# A Nanobody on the Plasmid Stabilization System Protein: Reading the Interface Residue by Residue

Our target is the plasmid stabilization system protein from Gammaproteobacteria.

Target sequence: MRGYRLSPQAEQTLEDVISWTIEHFGVGQAERYKDQLISRLAELAANEMPHGLTCSGLLAGQRDVVDLEYYREGRHYIIYRNTFDEILVLDFVHGSRDLKAILDELS

Starting nanobody, numbered sequentially along the chain: QVQLVESGGGLVQAGGSLRLSCAASGFTFDGLFVYWYRQAPGKEREWVAAIDVAIGITEYADSVKGRFTISRDNAKNTVYLQMNSLKPEDTAVYYCYVDYGGNYWGQGTQVTVSA

Here is the predicted structure of the unmutated complex.
């Protein structure tokens, strides 16, 4: 079964999100939110419905991102590469942030 | 309380057009991805189109690219599927879907395309 892998950046961001959530909403909410995000990663990796959207529509002139996708789960966008063997999670981006600007920096 | 209602289906000749609507009640589409799926008799449900309502990014299955357009009207809390150049193989029940802390499907609307 296809799996997911977190990049070093994504691991750090997830830790930051969980720490922030603990600080503002407590350990219980943070654990539920972590479980929610992790479950979505497993579902995306298994090609379960629904699927993420390609980032190509967000990136002007960037052709080498055809396997770069995103999905909104809870309060964050999950940014990932959808490859034959796995999904590689590149980062989590809070929904209030300018996703297009962040994705432009990846080019 | 949370509900999706599809409408706009019907019988149309090949080459014709229909516009489907998906209206949400009990919540808003804001910040969500909204998907259209379809299911023909004896076949599995297949994805057709999707929209990121927040930023307007759309995606389409290869079989409908160039013929179907998904769009939104935030004031009416409604997503549309404009279907042009319809073919008999587009005949199916069309469903809208959201993940809003769970799987929410509409009841479906029948589209029938005659030769």
């Amino acid at each position: 079964m296809r799996g997911y892998r977190l990049s070093p950046q994504a691991e750090q961001t997830l830790e930051d999100v969980i720490s922030w959530t603990i600080e503002h909403f407590g350990v219980g909410q943070a654990e539920r939110y972590k479980d929610q995000l992790i479950s979505r990663l497993a579902e995306l990796a298994a090609n379960e419905m629904p699927h993420g959207l390609t980032c190509s529509g967000l990136l002007a002139g960037q052709r080498d991102v055809v396997d770069l996708e995103y999905y909104r789960e809870g309060r964050h966008y999950i940014i990932y590469r959808n490859t034959f063997d796995e999904i590689l999670v590149l980062d989590f981006v809070h929904g209030s942030r300018d996703l297009k600007a962040i994705l432009d920096e990846l080019s | 309380q949370v509900q999706l209602v599809e409408s706009g289906g019907g019988l149309v000749q090949a080459g014709g057009s229909l516009r489907l609507s998906c209206a949400a009640s009990g919540f808003t589409f804001d910040g969500l991805f909204v998907y259209w799926y379809r299911q023909a008799p004896g076949k599995e449900r297949e994805w057709v189109a999707a929209i990121d309502v927040a930023i307007g990014i759309t995606e389409y299955a290869d079989s409908v690219k160039g013929r179907f357009t998904i769009s939104r009207d935030n004031a009416k809390n409604t997503v549309y599927l404009q279907m042009n150049s319809l073919k008999p193989e587009d005949t199916a029940v069309y469903y809208c879907y959201v993940d809003y802390g769970g799987n929410y499907w509409g009841q479906g609307t029948q589209v029938t395309v005659s030769a």

Everything I describe, structures and effects on binding alike, is computed with a structure prediction model rather than measured, and real binding may differ.

## The second loop and Leu58

We begin in CDR2 of the binder. Ile55Leu in the binder is expected to raise affinity for the target. In the starting design, Ile55 lies against two target residues, Leu58 on a helix and Tyr70 on a strand. Leu55 keeps Leu58 and gives up Tyr70. Both side chains are apolar and the same size, differing only in branching, so chemistry alone says little here. The contact list actually shrinks, and it does not explain the gain. The swap is carried forward, and Leu55 is now part of the incumbent.

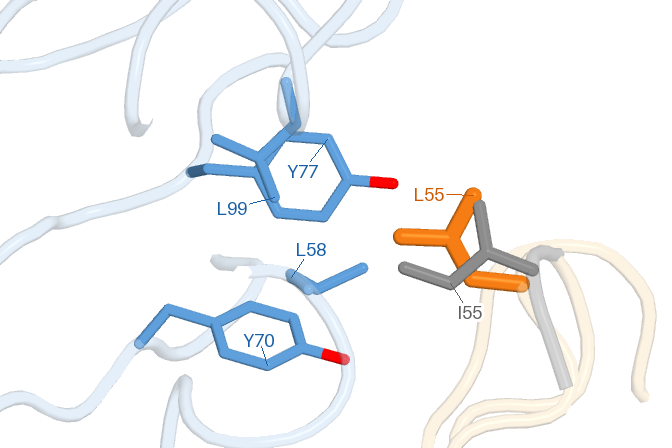
Close-up of Ile55Leu in the binder, with the old side chain gray, the new one orange, and target residues Leu58, Tyr70, Tyr77 and Leu99 blue. Throughout, dashed lines are the polar contacts of just the one model drawn; the text counts only contacts that most of the models share.

## The first loop, from Arg72 to Pro50 and His51

Now to CDR1. Per the model, Gly31Tyr probably leaves recognition of the target intact. Gly31 has no side chain to offer, and it only grazes Arg72 on a target strand. One might hope that a large aromatic ring would find more to hold, but Tyr31 makes the same marginal contact. With so little changed at the interface, a level prediction is unsurprising. The incumbent keeps Gly31.

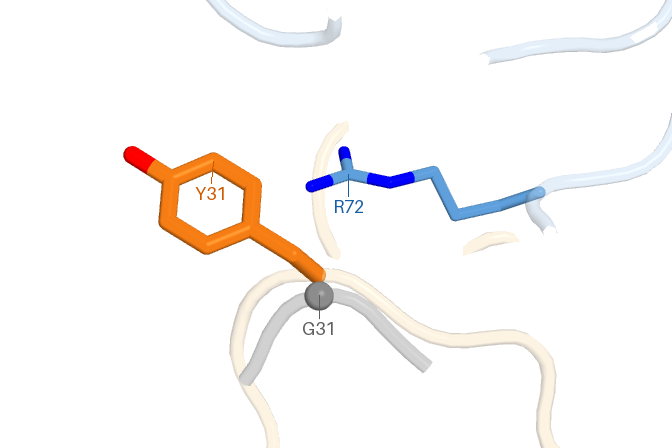
Close-up of Gly31Tyr in the binder, with target residue Arg72.

A few residues along sits Tyr35. Computed against the incumbent, Tyr35Phe comes out negative for binding. In the incumbent, Tyr35 rests on Pro50 and His51, neighbors in a target loop, and its side chain hydrogen-bonds to the backbone of His51. Phe35 keeps both packing contacts and loses the hydrogen bond, because phenylalanine has no hydroxyl. That missing polar contact may account for the predicted loss. The incumbent stays as it was.

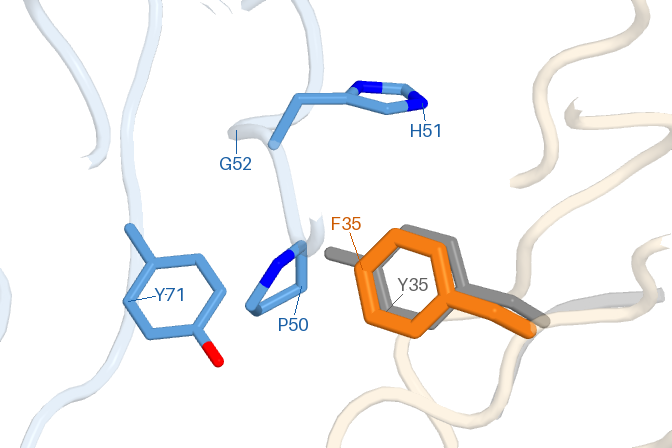
Close-up of Tyr35Phe in the binder, with target residues Pro50, His51, Gly52 and Tyr71.

Same position, very different chemistry. The Tyr35Arg variant, set against the incumbent, is predicted to be a much weaker binder of the target. Here the model cannot settle on an arrangement it trusts, so there are no new contacts to interpret. What we can say is that a flat aromatic ring gives way to a long, positively charged chain. That charge may suit a spot beside Pro50 poorly. Tyr35 remains.

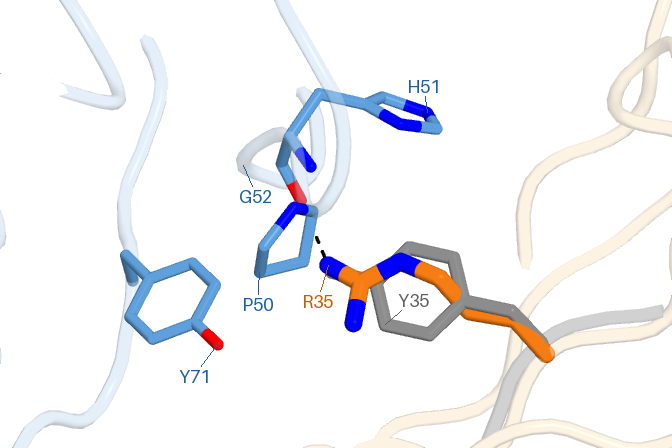
Close-up of Tyr35Arg in the binder, with target residues Pro50, His51, Gly52 and Tyr71.

What about an apolar chain without a ring? Honestly, the Tyr35Met mutant looks like a step backward in the prediction. Met35 still touches Pro50, but the packing on His51 and the hydrogen bond to its backbone are both gone. Elsewhere, the binder's Asn103 picks up a hydrogen bond to Arg40 on a target helix, which evidently does not make up the difference. Losing the aromatic ring and its hydroxyl together is a plausible reason. The swap is not kept.

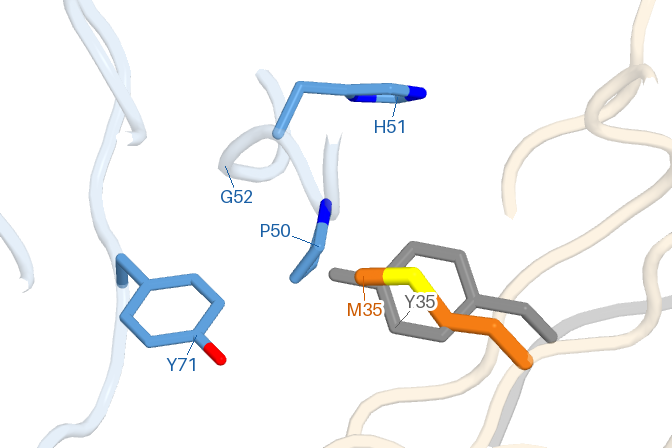
Close-up of Tyr35Met in the binder, with target residues Pro50, His51, Gly52 and Tyr71.

We move two residues back, to Phe33. Phe33Trp in the binder is expected to lower affinity for the target, and by a large margin. Phe33 is a busy residue, lying against Leu53 in the target's loop and against Tyr70, Tyr71 and Arg72 on its strand. With tryptophan there, the model again gives no arrangement worth trusting. Tryptophan is the larger side chain, and it may simply be too big for this crowded place. Phe33 stays in the incumbent.

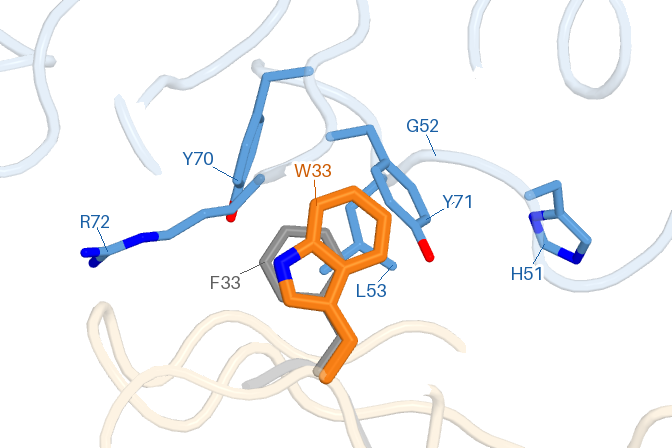
Close-up of Phe33Trp in the binder, with target residues His51, Gly52, Leu53, Tyr70, Tyr71 and Arg72.

Back to Tyr35, with something small. Per the model, Tyr35Ser probably impairs recognition of the target severely. Serine keeps a hydroxyl but discards the whole ring, and no reliable binding arrangement emerges. The likely problem is lost bulk: a side chain this short has little with which to cover Pro50 and His51. The incumbent is unchanged.

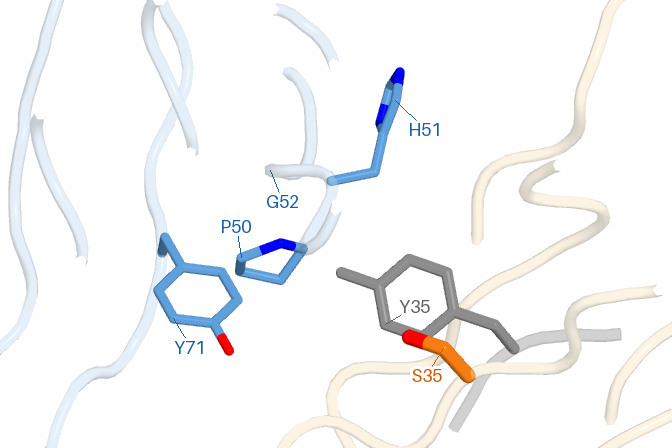
Close-up of Tyr35Ser in the binder, with target residues Pro50, His51, Gly52 and Tyr71.

Histidine offers a compromise, a ring that is smaller and more polar. Computed against the incumbent, Tyr35His is strongly negative for binding. His35 still packs on the target's His51, but it loses Pro50 and the hydrogen bond to the His51 backbone. A smaller, more polar ring probably fills this apolar contact less well than tyrosine does. Tyr35 holds its place.

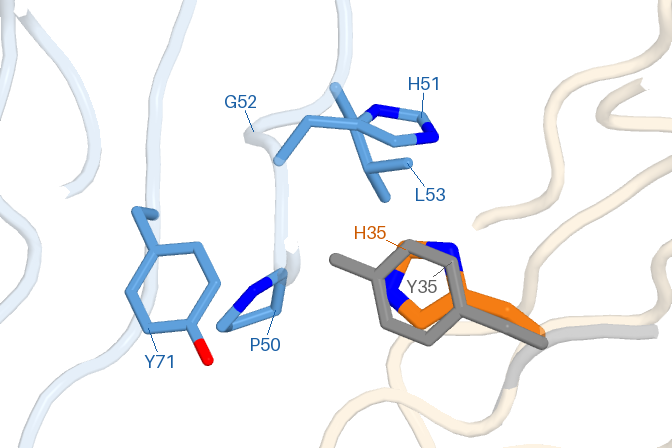
Close-up of Tyr35His in the binder, with target residues Pro50, His51, Gly52, Leu53 and Tyr71.

## Arg40 and the strand at Tyr71 and Arg72

In CDR3 we meet Asp99. The Asp99Ile variant, set against the incumbent, is predicted to be an equivalent binder of the target. That is striking, because Asp99 forms a salt bridge with the target's Arg40 and a hydrogen bond to Tyr71, and isoleucine can do neither. Asp99 also sits near Glu73, a like charge, so its surroundings are not wholly friendly. Ile99 packs on Pro50 instead, and the binder's Trp47 gains a hydrogen bond to His51. Those new contacts may offset the lost ones. A level result does not displace the incumbent, so Asp99 stays.

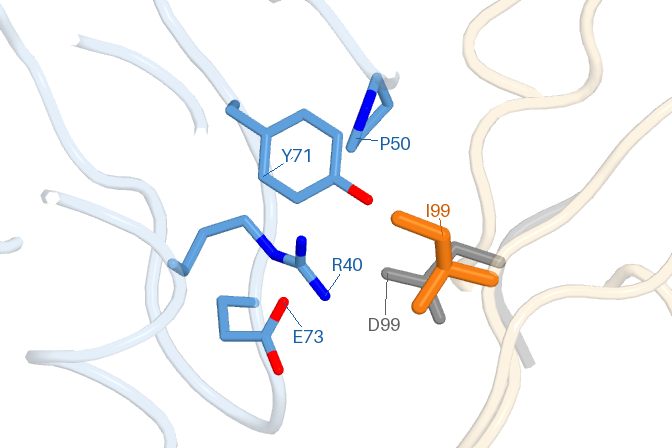
Close-up of Asp99Ile in the binder, with target residues Arg40, Pro50, Tyr71 and Glu73.

Return to position 33, this time with a smaller side chain. Honestly, the Phe33Leu mutant looks like an improvement, at least to the model. Leu33 keeps Leu53, Tyr71 and Arg72 and lets go of Tyr70. Next door, the backbone of Gly31 now hydrogen-bonds to Arg72. Leucine is apolar but less bulky than phenylalanine, and that may let the first loop sit more comfortably, which would also fit the poor forecast for tryptophan. This swap is adopted, so the incumbent now carries Leu33 and Leu55.

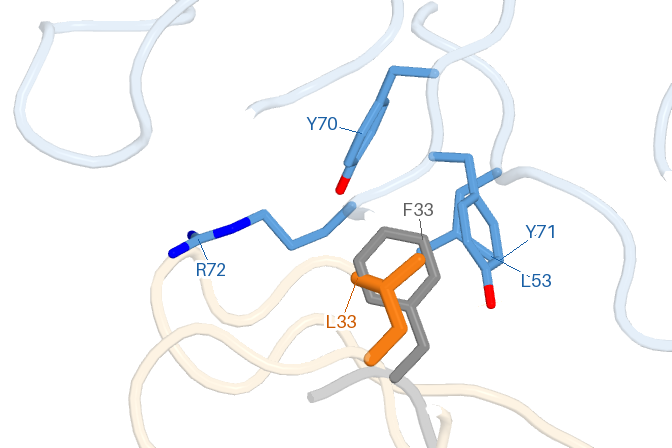
Close-up of Phe33Leu in the binder, with target residues Leu53, Tyr70, Tyr71 and Arg72.

With that new backbone contact in place, position 31 deserves another look. Gly31Tyr in the binder is now expected to lower affinity for the target. Tyr31 does pack on Arg72, more firmly than before, but the hydrogen bond from the residue 31 backbone is lost. In CDR2, the binder's Glu59 also loses a hydrogen bond to Thr54. The same swap was level earlier, when there was no such backbone bond to lose, so that loss may be what matters. Gly31 stays.

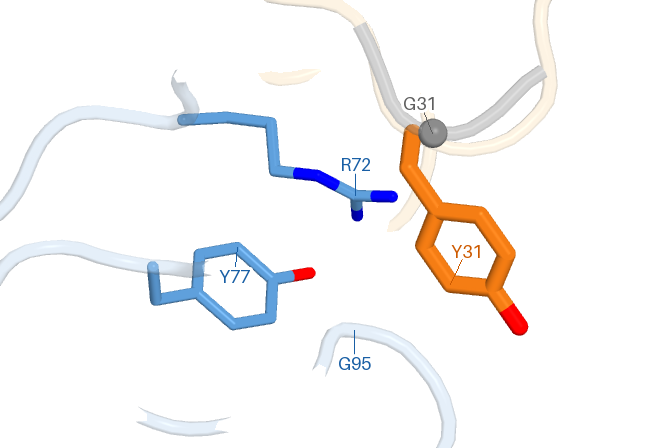
Close-up of Gly31Tyr in the binder, with target residues Arg72, Tyr77 and Gly95.

## The third loop against Pro50 and Arg40

Tyr97 is the CDR3 residue that lies against Pro50. Per the model, Tyr97Leu probably enhances recognition of the target. The packing on Pro50 survives with leucine. The news is nearby: the side chain of the binder's Asn103 now hydrogen-bonds to Arg40 and to the backbone of Met49. A smaller apolar residue at 97 may leave room for that, though this is only an inference. The swap is adopted, and the incumbent now holds Leu33, Leu55 and Leu97.

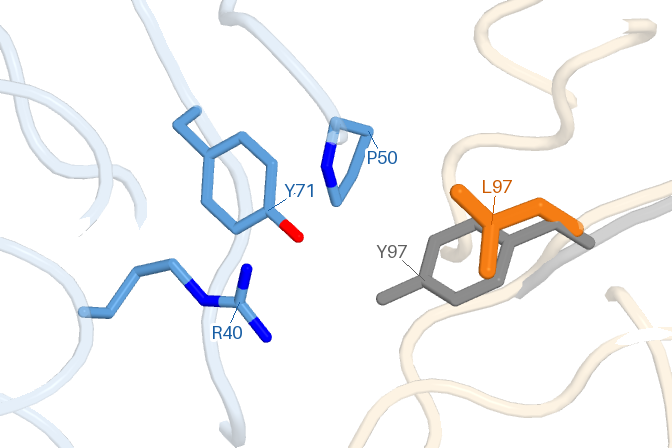
Close-up of Tyr97Leu in the binder, with target residues Arg40, Pro50 and Tyr71.

What if we reverse the charge at position 99? Computed against the incumbent, Asp99Arg is strongly negative for binding. Arg99 sits against the target's own Arg40, positive beside positive, where Asp99 had made a salt bridge. It does find salt bridges to Glu43 and Glu73, and it packs on Arg40, Pro50 and Tyr71. But Leu33 loses Arg72, Leu55 loses Leu58, and Asn103 loses Arg40. The clash of charges at Arg40 is a reasonable suspect. Asp99 remains.

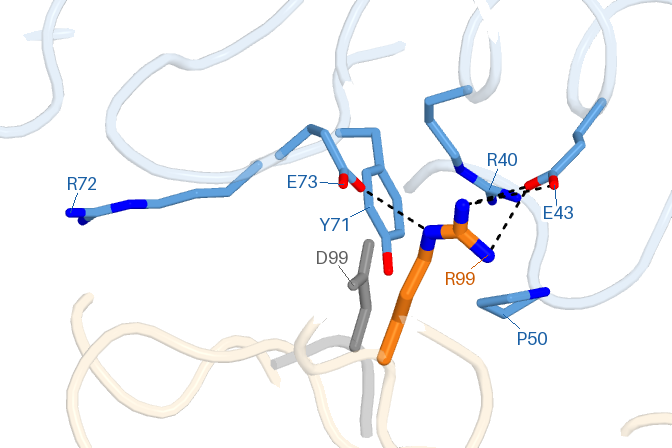
Close-up of Asp99Arg in the binder, with target residues Arg40, Glu43, Pro50, Tyr71, Arg72 and Glu73.

A gentler swap keeps nearly the same size and removes the charge. The Asp99Asn variant, set against the incumbent, is predicted to be a weaker binder of the target. Asn99 hydrogen-bonds to Arg40 and packs on Pro50, but the salt bridge and both contacts with Tyr71 are gone. The Gly31 backbone bond to Arg72, the Leu55 packing on Leu58 and the Asn103 bond to Arg40 disappear too. A neutral side chain probably answers Arg40 less well than a charged one. The incumbent keeps Asp99.

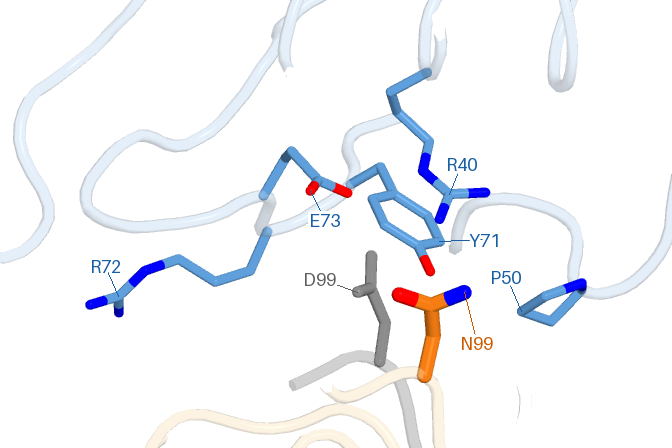
Close-up of Asp99Asn in the binder, with target residues Arg40, Pro50, Tyr71, Arg72 and Glu73.

## Around the rim: Tyr70, Arg40 and Leu58

Over to CDR2, where Asp52 packs on Tyr70 and hydrogen-bonds to it. Honestly, the Asp52Met mutant looks like a wash in the prediction. Met52 cannot replace the hydrogen bond, but it packs on Tyr70 and also on Tyr77. The surroundings shift as well. The Gly31 backbone bond moves from Arg72 to Tyr77, Leu33 trades Arg72 for Tyr70, Tyr35 adds Leu53, and Leu55 loses Leu58. Apolar contact with the two tyrosines may pay for the polar contact lost. Asp52 stays in the incumbent.

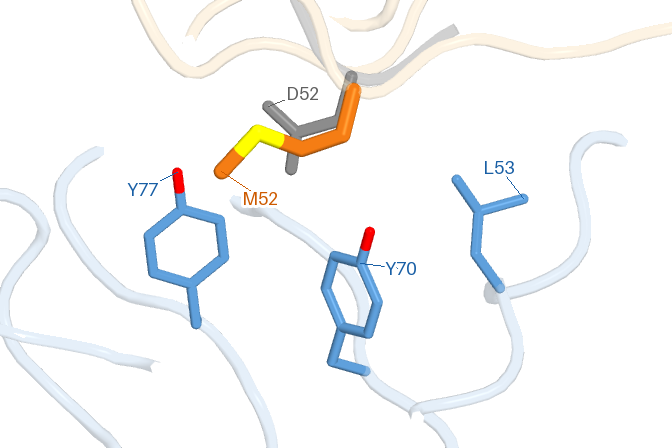
Close-up of Asp52Met in the binder, with target residues Leu53, Tyr70 and Tyr77.

Asn103 in CDR3 is next. Asn103Asp in the binder is expected to leave affinity for the target intact. Asp103 turns the hydrogen bond with Arg40 into a salt bridge, an obvious match of charges. In exchange, it loses the bond to the Met49 backbone and sits near Glu43, which is also negative. Gain and cost may roughly cancel. Asn103 is retained.

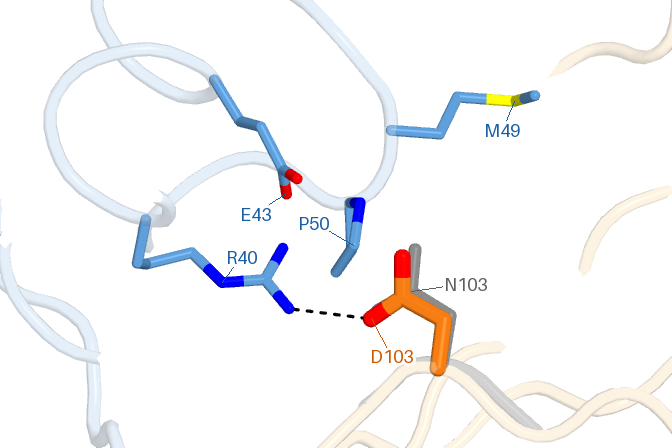
Close-up of Asn103Asp in the binder, with target residues Arg40, Glu43, Met49 and Pro50.

Ile57, in CDR2, packs on Leu58. Per the model, Ile57Arg probably leaves recognition of the target intact. Arg57 still packs on Leu58, and its side chain adds a hydrogen bond to the backbone of Thr54. Meanwhile, the neighboring Leu55 lets go of Leu58. A new polar contact set against a lost apolar one is a fair reading of the level forecast. Ile57 stays.

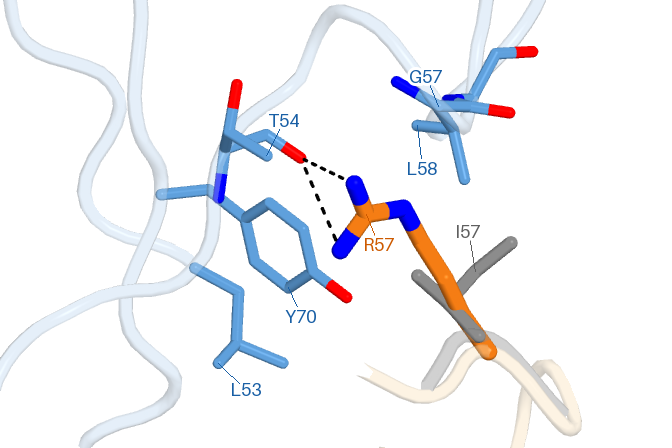
Close-up of Ile57Arg in the binder, with target residues Leu53, Thr54, Gly57, Leu58 and Tyr70.

## Pro50 and His51 in the new setting

The incumbent has changed since we first probed Tyr35, so we ask again. Computed against the incumbent, Tyr35Phe is now flat for binding. As before, Phe35 keeps Pro50 and His51 and loses the hydrogen bond to the His51 backbone. The Gly31 backbone bond to Arg72 and the Leu33 contact with Leu53 also go. On paper that is a longer list of losses than the first time, with a milder predicted effect, and the contacts do not explain why. Tyr35 stays.

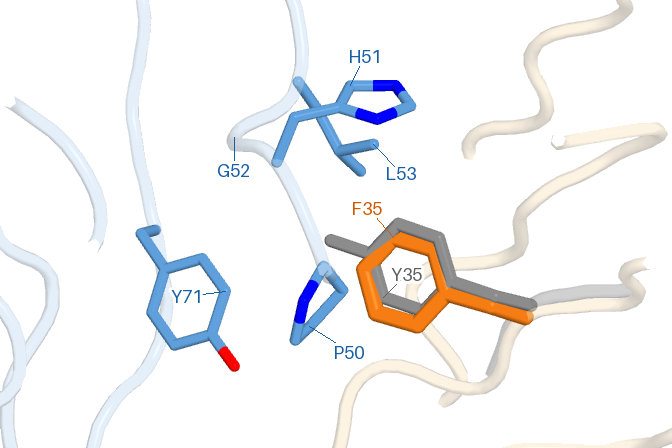
Close-up of Tyr35Phe in the binder, with target residues Pro50, His51, Gly52, Leu53 and Tyr71.

Histidine gets a second hearing as well. The Tyr35His variant, set against the incumbent, is predicted to be a weaker binder of the target. This time His35 keeps both Pro50 and the hydrogen bond to the His51 backbone, and loses only its packing on the His51 side. So the hydrogen bond by itself is not enough in the model; the fuller aromatic surface of tyrosine probably matters too. The incumbent keeps Tyr35.

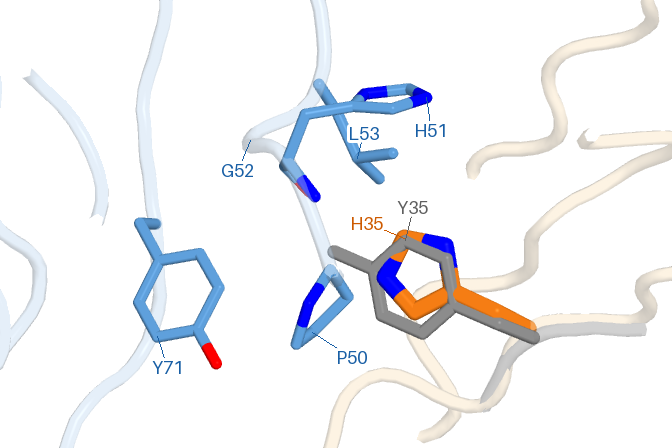
Close-up of Tyr35His in the binder, with target residues Pro50, His51, Gly52, Leu53 and Tyr71.

## The assembled interface

That was the last step, and the incumbent is our overall best. It differs from the starting nanobody by Phe33Leu, Ile55Leu and Tyr97Leu, and it is predicted to bind far better, with an interface the model is confident about.

Final nanobody sequence: QVQLVESGGGLVQAGGSLRLSCAASGFTFDGLLVYWYRQAPGKEREWVAAIDVALGITEYADSVKGRFTISRDNAKNTVYLQMNSLKPEDTAVYYCLVDYGGNYWGQGTQVTVSA

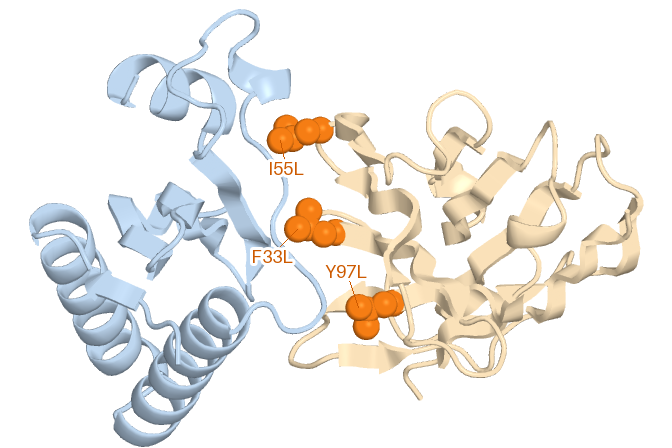
The whole final complex, with the target pale blue, the binder pale orange, and the side chains that differ from the start shown as orange spheres.

## What this target wants from a binder

The predictions favor medium-sized apolar side chains where the binder meets the target's apolar surface. At position 33, against Leu53, Tyr71 and Arg72, leucine is favored over phenylalanine, and tryptophan is best avoided. Leucine is also favored at 55, beside Leu58, and at 97, on Pro50, though each of those rests on a single swap.

Position 35 wants an aromatic ring to cover Pro50 and His51. Tyrosine is the safest choice. Phenylalanine costs something in the first setting and nothing clear in the later one. Methionine and histidine are disfavored, and arginine and serine are worse still.

Facing Arg40, the predictions favor a negative charge at 99. Asparagine is weaker there and arginine much weaker. Isoleucine came out level, but only before Leu33 and Leu97 were in place, so the charge is not a strict requirement.

Position 31 is best left as glycine once its backbone reaches Arg72. Positions 52, 57 and 103 look tolerant: each accepted one quite different side chain with no clear predicted change. Glu59, which bonds to Thr54, and the framework residues Tyr37, Trp47 and Trp105, which pack on Met49 or His51, were never varied, so their importance remains an open question.